Our target is a DRBM domain-containing protein from the fungus Botryobasidium botryosum FD-172 SS1, possibly just one domain of it. The site centers on a helix near the end of the sequence and the loop that follows.

Here is the target: MSASGTPTPHSFHLLHDYFTSTRQPQIPEEDWTCETRGPCHQAVWHATVKFRGQAFAGTGSTKRIAKDEAALKVLVEMMRVHPLPMSEQPHS

And here is the starting antibody Fv: VH: QVQLQQSGAELVRPGTSVKVSCKASGYSLTWSFIQWIKQRPGQGLEWIGVIVPLFDYTDYNANFKGKATLTADKSSSIVYMQLSSLTSDDSAVYFCARNPLGYNEGMDYWGQGTTLTVSS VL: DVVMTQTPLSLPVSLGDQASISCSSSQSLLNDDGNNFLHWYLQKPGQSPKLLIYKASNRASGVPDRFSGSGSGTYFTLKISRVEAEDLGVYFCSQGLYLPETFGGGTKLEIK

Predicted complex (target, then binder):
């Protein structure tokens, strides 16, 4: 039994807001892949998103949790190697 | 002024665990990447992993998965690194260092280092 | 993992000399935004590393102008125009474009 950590809340929406506030195009739906794996009563959702030539994966007990994990990885990568000017931070 | 203050030196036995702290002051811990670096004499610098307290996000060097666990207490402005199942190979100086979130210009501030000695 | 190769391992100098340290990477560090994610640090004896140069050529705050960085892609150079006693220590290059971040093996700048 794995302890469920606190899910990263609403990272899919945060990524959407980040792209909107910085006037960048949203990631196209076709670059997302979501599926379940394992037996029905133990199935785990897997989400993968392709972005700028890289694949980012998330897993979770729901589709939303899996997508949130994948989206958070994209957001962190954006902030790691594509820093914003101070006047364009993602909070508004 | 930005400071990262690490906990003191540790002398521990093999097979135990240790938790090293890194307290941030002079800025909001929430708005940074906190990275952890291992330095053994003669072996240079090795990146352990990163924690992003804003998102409770962690990522690890494959060499340290299962060895290191990073956590943060945002209310006290402290990040922690726990090292488990200690062996003599874990004896080193450990540094925390930061990048500001959304401002990635290298690790601009470093803690003073924590010396870990694992002796049988 | 990106391998960082740093030369020389030891660089004996007299005060006032020019010093030059090289760093190469097994993959290009040039990002799609035009920046090279190559950084230089100095670690003085008994201290933690301190950022000197970020993104190949930018001096960090408070770093004297006798330090300069250059290079792009896979080959980078740190130069010190006139070495002072406070410059002695071990210099590391690092790459921050790919995870895990990786470091060069270090160059010890020391008095002849």

Whatever we say about binding comes from computed structures and predicted outcomes, never from measurement. Numbering runs sequentially along each chain; antibody residues carry VH or VL, and the rest are the target's.

At the outset, VH F33, VH F55 and VH Y57 cover the helix from L72 to R80, while the VL loops gather around R80 and V81. Each candidate is made from the best design so far, the incumbent.

## Candidate 1

VH F55->L leaves predicted binding about the same, so the incumbent stays. In CDR-H2, phenylalanine lies against L72, L75, V76 and M79, whereas leucine reaches only L72 and L75. A smaller hydrophobic side chain apparently suffices.

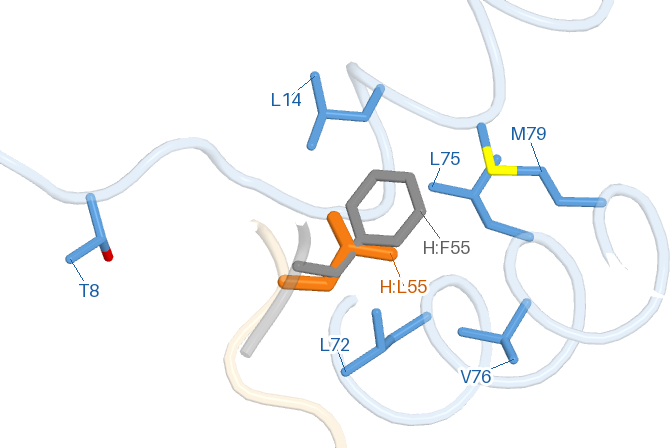
VH F55->L beside L72, L75, V76 and M79, with the old side chain gray, the new one orange and target residues blue. These views use one predicted model apiece and draw its polar contacts as dashes; a bond that most other predictions lack is treated as absent in the text.

## Candidate 2

VH Y103->T/VH N104->G/VL L30->V makes little difference to the calculation and is not kept. In CDR-H3, glycine gives up asparagine's hydrogen bond to the R80 backbone, and threonine only grazes P83 and Q89. VL position 30 has no steady contact either way, but VL D32 now rests against R52, perhaps compensating.

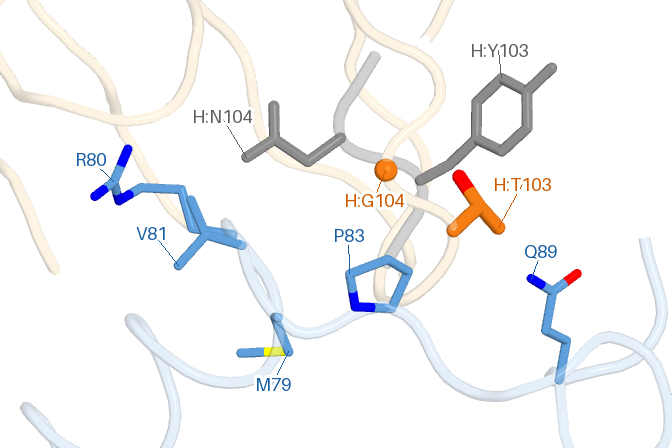
VH Y103->T/VH N104->G near R80, P83 and Q89.

## Candidate 3

VH F55->L/VL D32->W/VL F37->W is predicted to bind worse. In the incumbent's CDR-L1, VL D32 skims R52 and H82, and VL F37 sits on V81. The variant cannot be placed reliably. Since the leucine was tolerated alone, we suspect the bulky tryptophans.

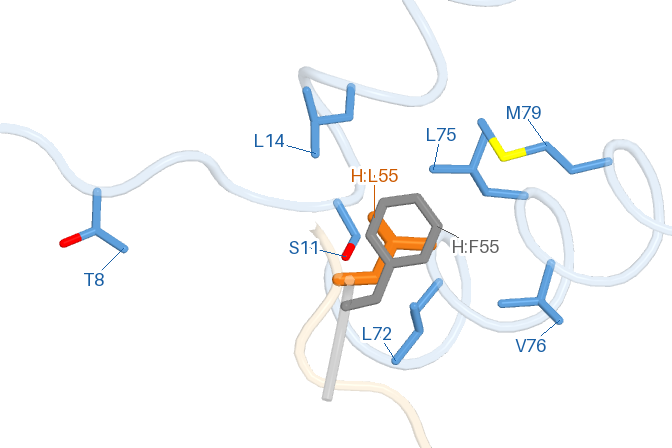
VH F55->L with L72, L75, V76 and M79.

## Candidate 4

With VH Y103->H/VL F37->L/VL L99->F, the modelled interaction gets weaker. VH Y103 had no lasting contact, but VL F37 and VL L99 lay against V81 and R80, respectively. Disturbing that fit may be the cost, though the new pose is too uncertain to tell.

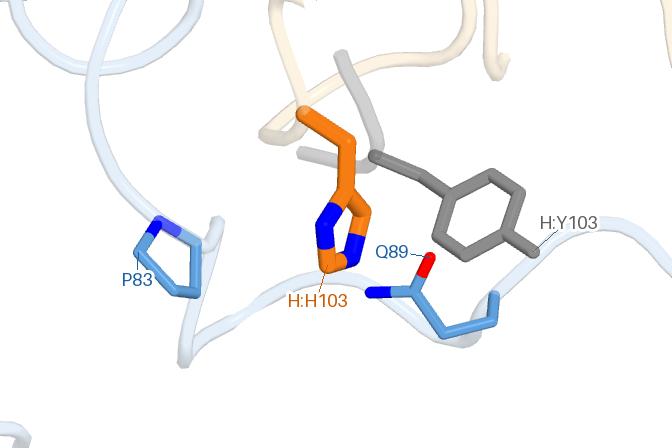
VH Y103->H near P83 and Q89.

## Candidate 5

VL D33->I/VL L97->G/VL L99->I is disfavored by the calculation. VL D33 only brushed V81. In CDR-L3, glycine removes a side chain that covered V81 and may loosen a backbone that hydrogen-bonded to R80, while isoleucine reshapes another neighbor of R80. No dependable pose emerges to check this.

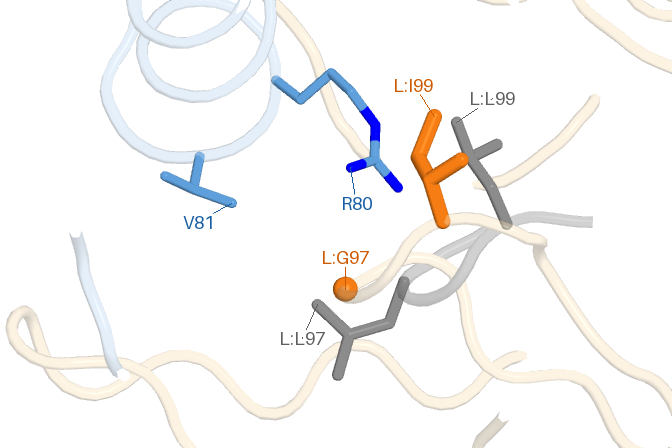
VL L97->G/VL L99->I beside R80 and V81.

## Candidate 6

VL F37->Y leaves the modelled interaction essentially unchanged, and we keep phenylalanine. The ring stays on V81 and adds a hydrogen bond to its backbone. Meanwhile VH G102 loses its backbone hydrogen bond with L84, which may cancel the gain.

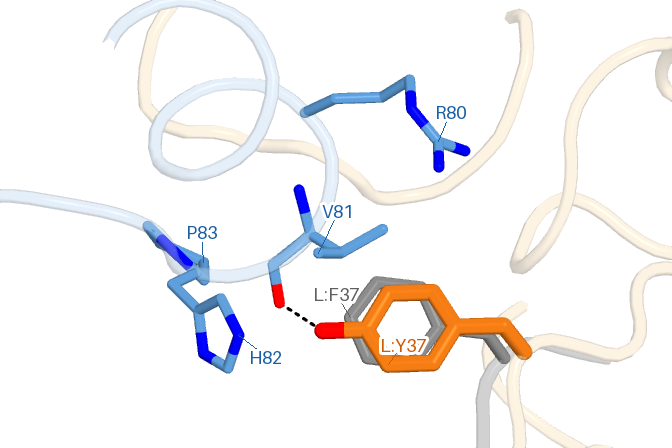
VL F37->Y with R80, V81, H82 and P83.

## Candidate 7

VH L54->R/VH G102->W/VL E101->L is predicted to bind better and becomes the incumbent. Where the CDR-H3 glycine offered only a backbone hydrogen bond to L84, tryptophan spreads across Y18, M79, Q89 and P90. VH position 54 still has no steady partner, and VL position 101 still just grazes R80. Burying the broad ring is the likeliest explanation, though the mutations are not tested separately.

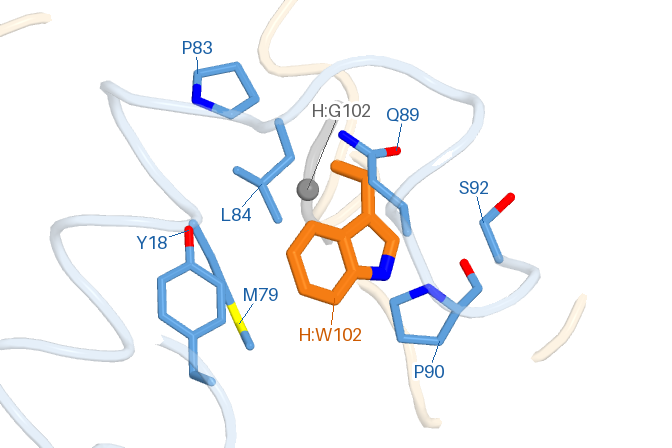
VH G102->W among Y18, M79, L84, Q89 and P90.

## Candidate 8

The modelled interaction for VH F55->L/VL L97->F/VL L99->F gets much weaker. The original VL leucines fitted against V81 and R80, and rigid rings may crowd that spot. The VH mutation was harmless on its own earlier, but without a trustworthy pose we cannot assign blame.

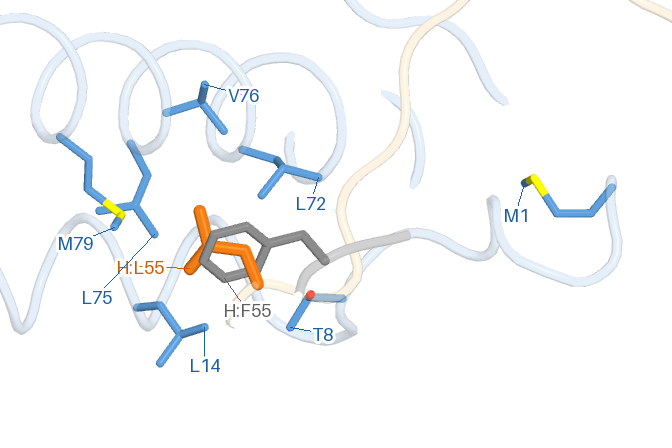
VH F55->L near L14, L72, L75 and M79.

## Candidate 9

VH F55->A/VL D32->T/VL L99->I is strongly disfavored by the calculation. Alanine strips away the ring that covered L72, L75 and M79. The VL mutations replace a hydrogen-bond partner of H82 and a leucine resting on R80. Any of these could matter, and the new contacts are unresolved.

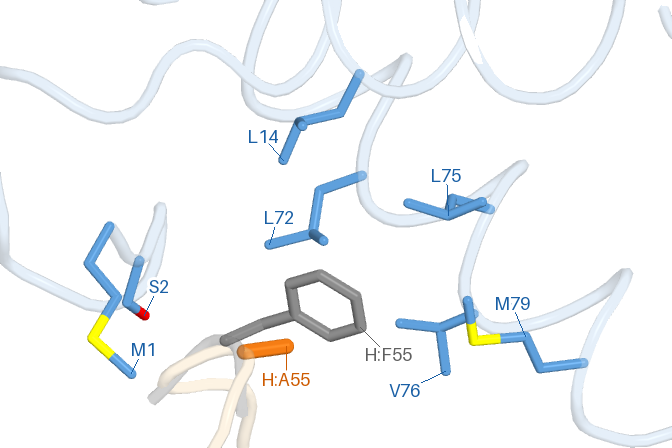
VH F55->A, laid onto the incumbent's pose, beside L72, L75 and M79.

## Candidate 10

VH R54->G/VL F37->M/VL L97->F is predicted to bind far worse, with no settled pose. VH R54 had no steady contact, whereas both VL residues pressed on V81. Plausibly, a flexible methionine and a bulkier phenylalanine cradle that valine poorly.

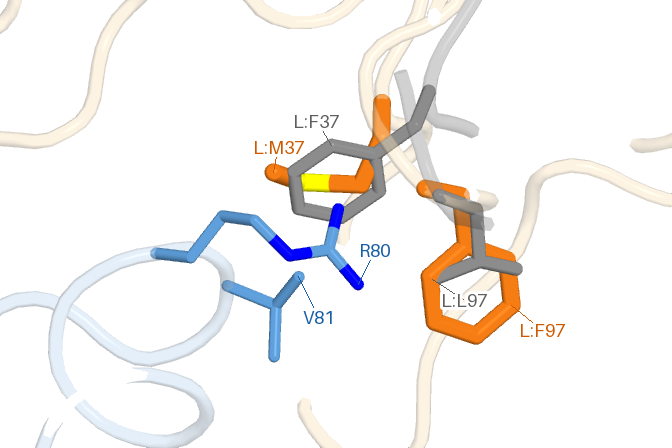
VL F37->M/VL L97->F around R80 and V81.

## Candidate 11

With VH F33->L/VH D56->S/VL L97->D, the modelled interaction weakens sharply and the placement becomes uncertain. VH F33, in CDR-H1, spanned V76, M79 and R80, while VH D56 hardly reached T6. Losing that ring could hurt, as could putting a charge where VL L97 met the nonpolar V81.

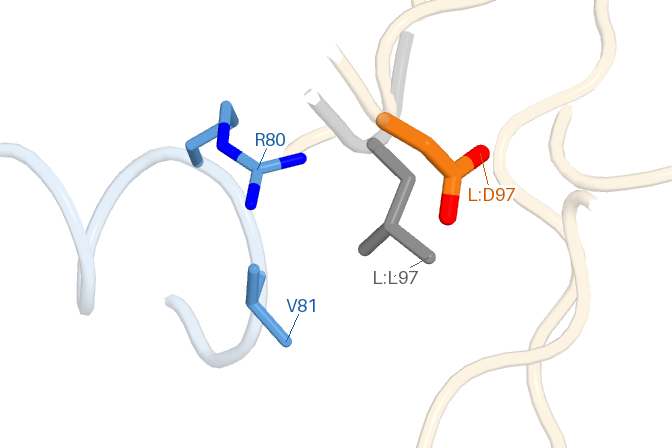
VL L97->D beside R80 and V81.

## Candidate 12

VH W31->S/VH Y103->T/VH N104->G is strongly favored by the calculation and takes over as incumbent. The smaller residues do little directly: serine loses a faint contact with H91, threonine brushes P83, and glycine surrenders the hydrogen bond to R80. But VH W102 now also reaches L75 and M78, and forms a backbone hydrogen bond with M79.

Remember that the same CDR-H3 pair brought no gain in candidate 2, before this tryptophan arrived. Trimming its neighbors may let it settle deeper, although VH S31 could contribute too.

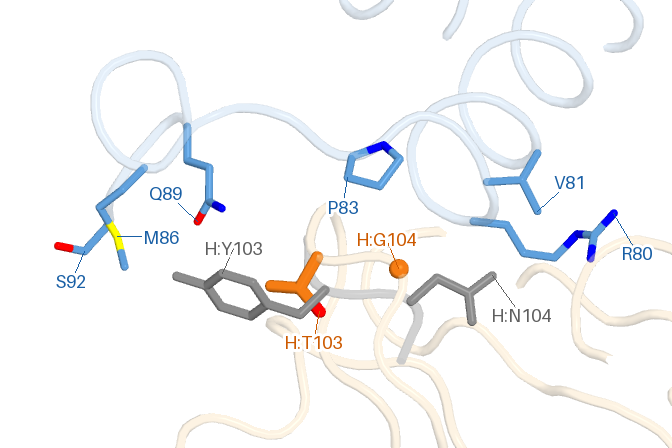
VH Y103->T/VH N104->G with R80, P83, M86 and Q89.

## Candidate 13

VL N35->Y is predicted to bind about as well, and the incumbent holds. Tyrosine turns a glancing contact with P83 into real packing. Aromatic rings often suit proline, so the contacts do not explain the lack of benefit.

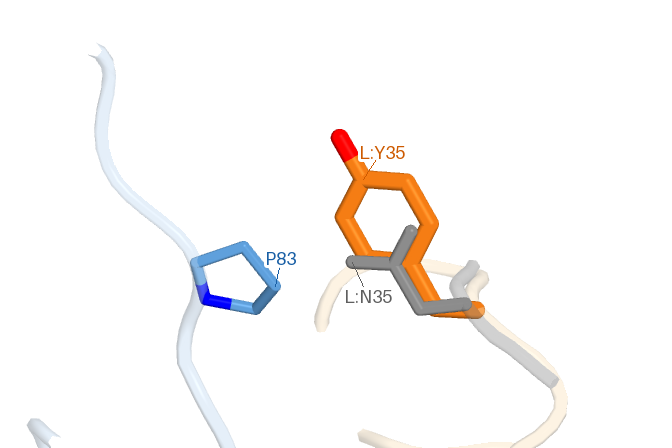
VL N35->Y next to P83.

## Candidate 14

With VL D33->Y, the modelled interaction gets stronger, giving us a new incumbent. This CDR-L1 aspartate merely skirted V81, H82 and P83. Tyrosine lies against R52, M78 and H82 and hydrogen-bonds to Y18, Q24 and R52. Nearby, VL D32 gains a salt bridge with R52, and VL N35 closes onto P83. Here a single mutation earns the credit, probably because a ring tipped with a hydroxyl suits this partly polar patch.

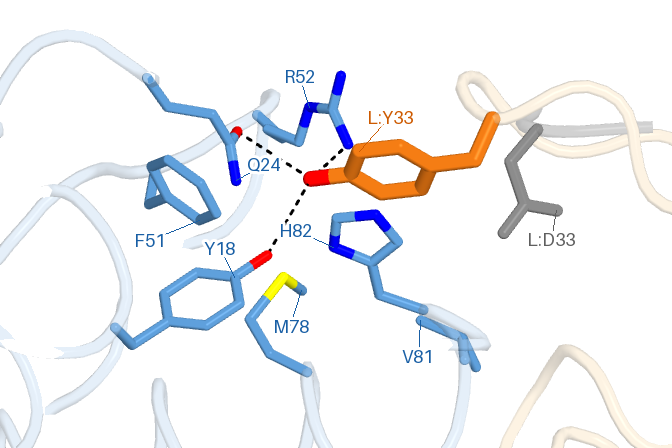
VL D33->Y among Y18, Q24, R52, M78 and H82.

## Candidate 15

VH T58->D/VH T103->I/VL Y33->A is predicted to bind much worse. Alanine loses the tyrosine's whole network, and VL N35 and VL F37 slip off P83. VH D58 picks up S2 and a hydrogen bond to the A3 backbone, while VH I103 remains peripheral. The missing tyrosine is our leading suspect, though it is not isolated.

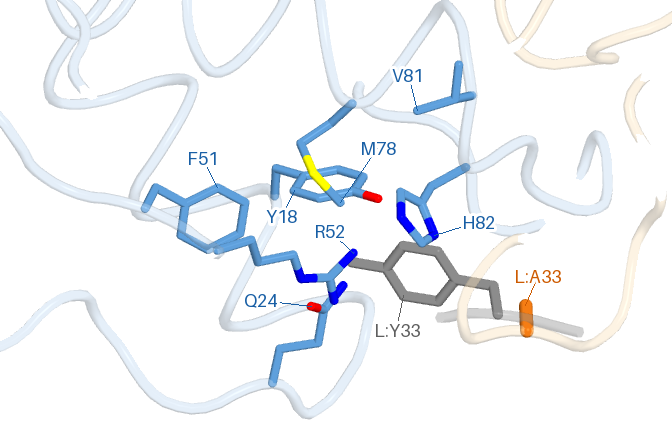
VL Y33->A with Y18, Q24, R52, M78 and H82.

## Candidate 16

VH W102->G/VL Y33->D/VL N35->Y is disfavored by the calculation. Glycine keeps the backbone hydrogen bond with M79 but none of the tryptophan's packing, and VL Y35 maintains contact with P83. Aspartate trades the tyrosine's network for a salt bridge to R52 and a hydrogen bond to H82, which may cushion the loss.

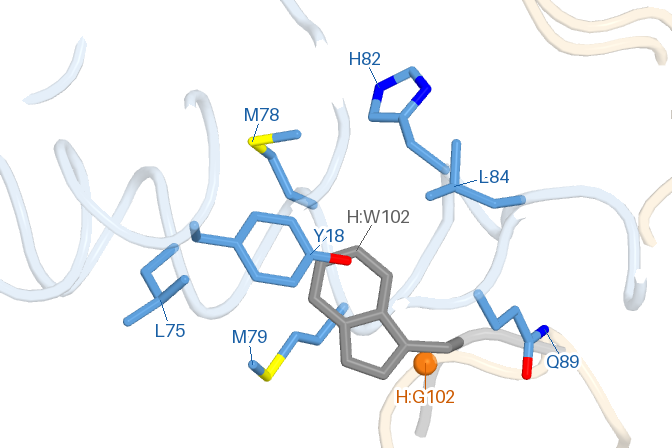
VH W102->G among Y18, L75, M78, M79 and L84.

## The resulting design

Candidate 14 is the overall best, predicted to bind far better than the start, with a confidently modelled interface. It carries VH W31->S/L54->R/G102->W/Y103->T/N104->G and VL D33->Y/E101->L.

Here is its sequence: VH: QVQLQQSGAELVRPGTSVKVSCKASGYSLTSSFIQWIKQRPGQGLEWIGVIVPRFDYTDYNANFKGKATLTADKSSSIVYMQLSSLTSDDSAVYFCARNPLWTGEGMDYWGQGTTLTVSS VL: DVVMTQTPLSLPVSLGDQASISCSSSQSLLNDYGNNFLHWYLQKPGQSPKLLIYKASNRASGVPDRFSGSGSGTYFTLKISRVEAEDLGVYFCSQGLYLPLTFGGGTKLEIK

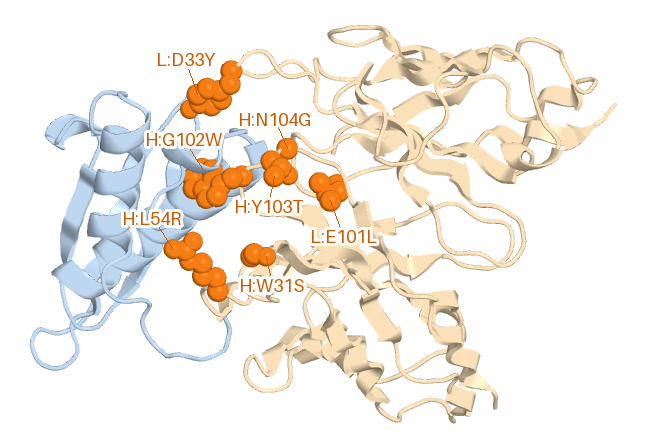
The final complex, with the target pale blue, the binder pale orange and side chains that differ from the start as orange spheres.

So what does this target want? The predictions favor tryptophan at VH 102, against Y18, L75, M78 and M79, with small neighbors at VH 103 and VH 104. They favor tyrosine at VL 33, combining packing with hydrogen bonds, beside an aspartate at VL 32 that pairs with R52. The aromatic VH F33, VH F55 and VH Y57 cover the helix, although leucine is tolerated at VH 55 in the starting design.

Around R80 and V81, the predictions favor keeping leucines at VL 97 and VL 99, and phenylalanine or tyrosine at VL 37. Every candidate that departs from this pattern is predicted to bind worse, though always with several mutations at once. The calculation therefore argues against reshaping that cradle, and against stripping the rings from VH 102 and VL 33.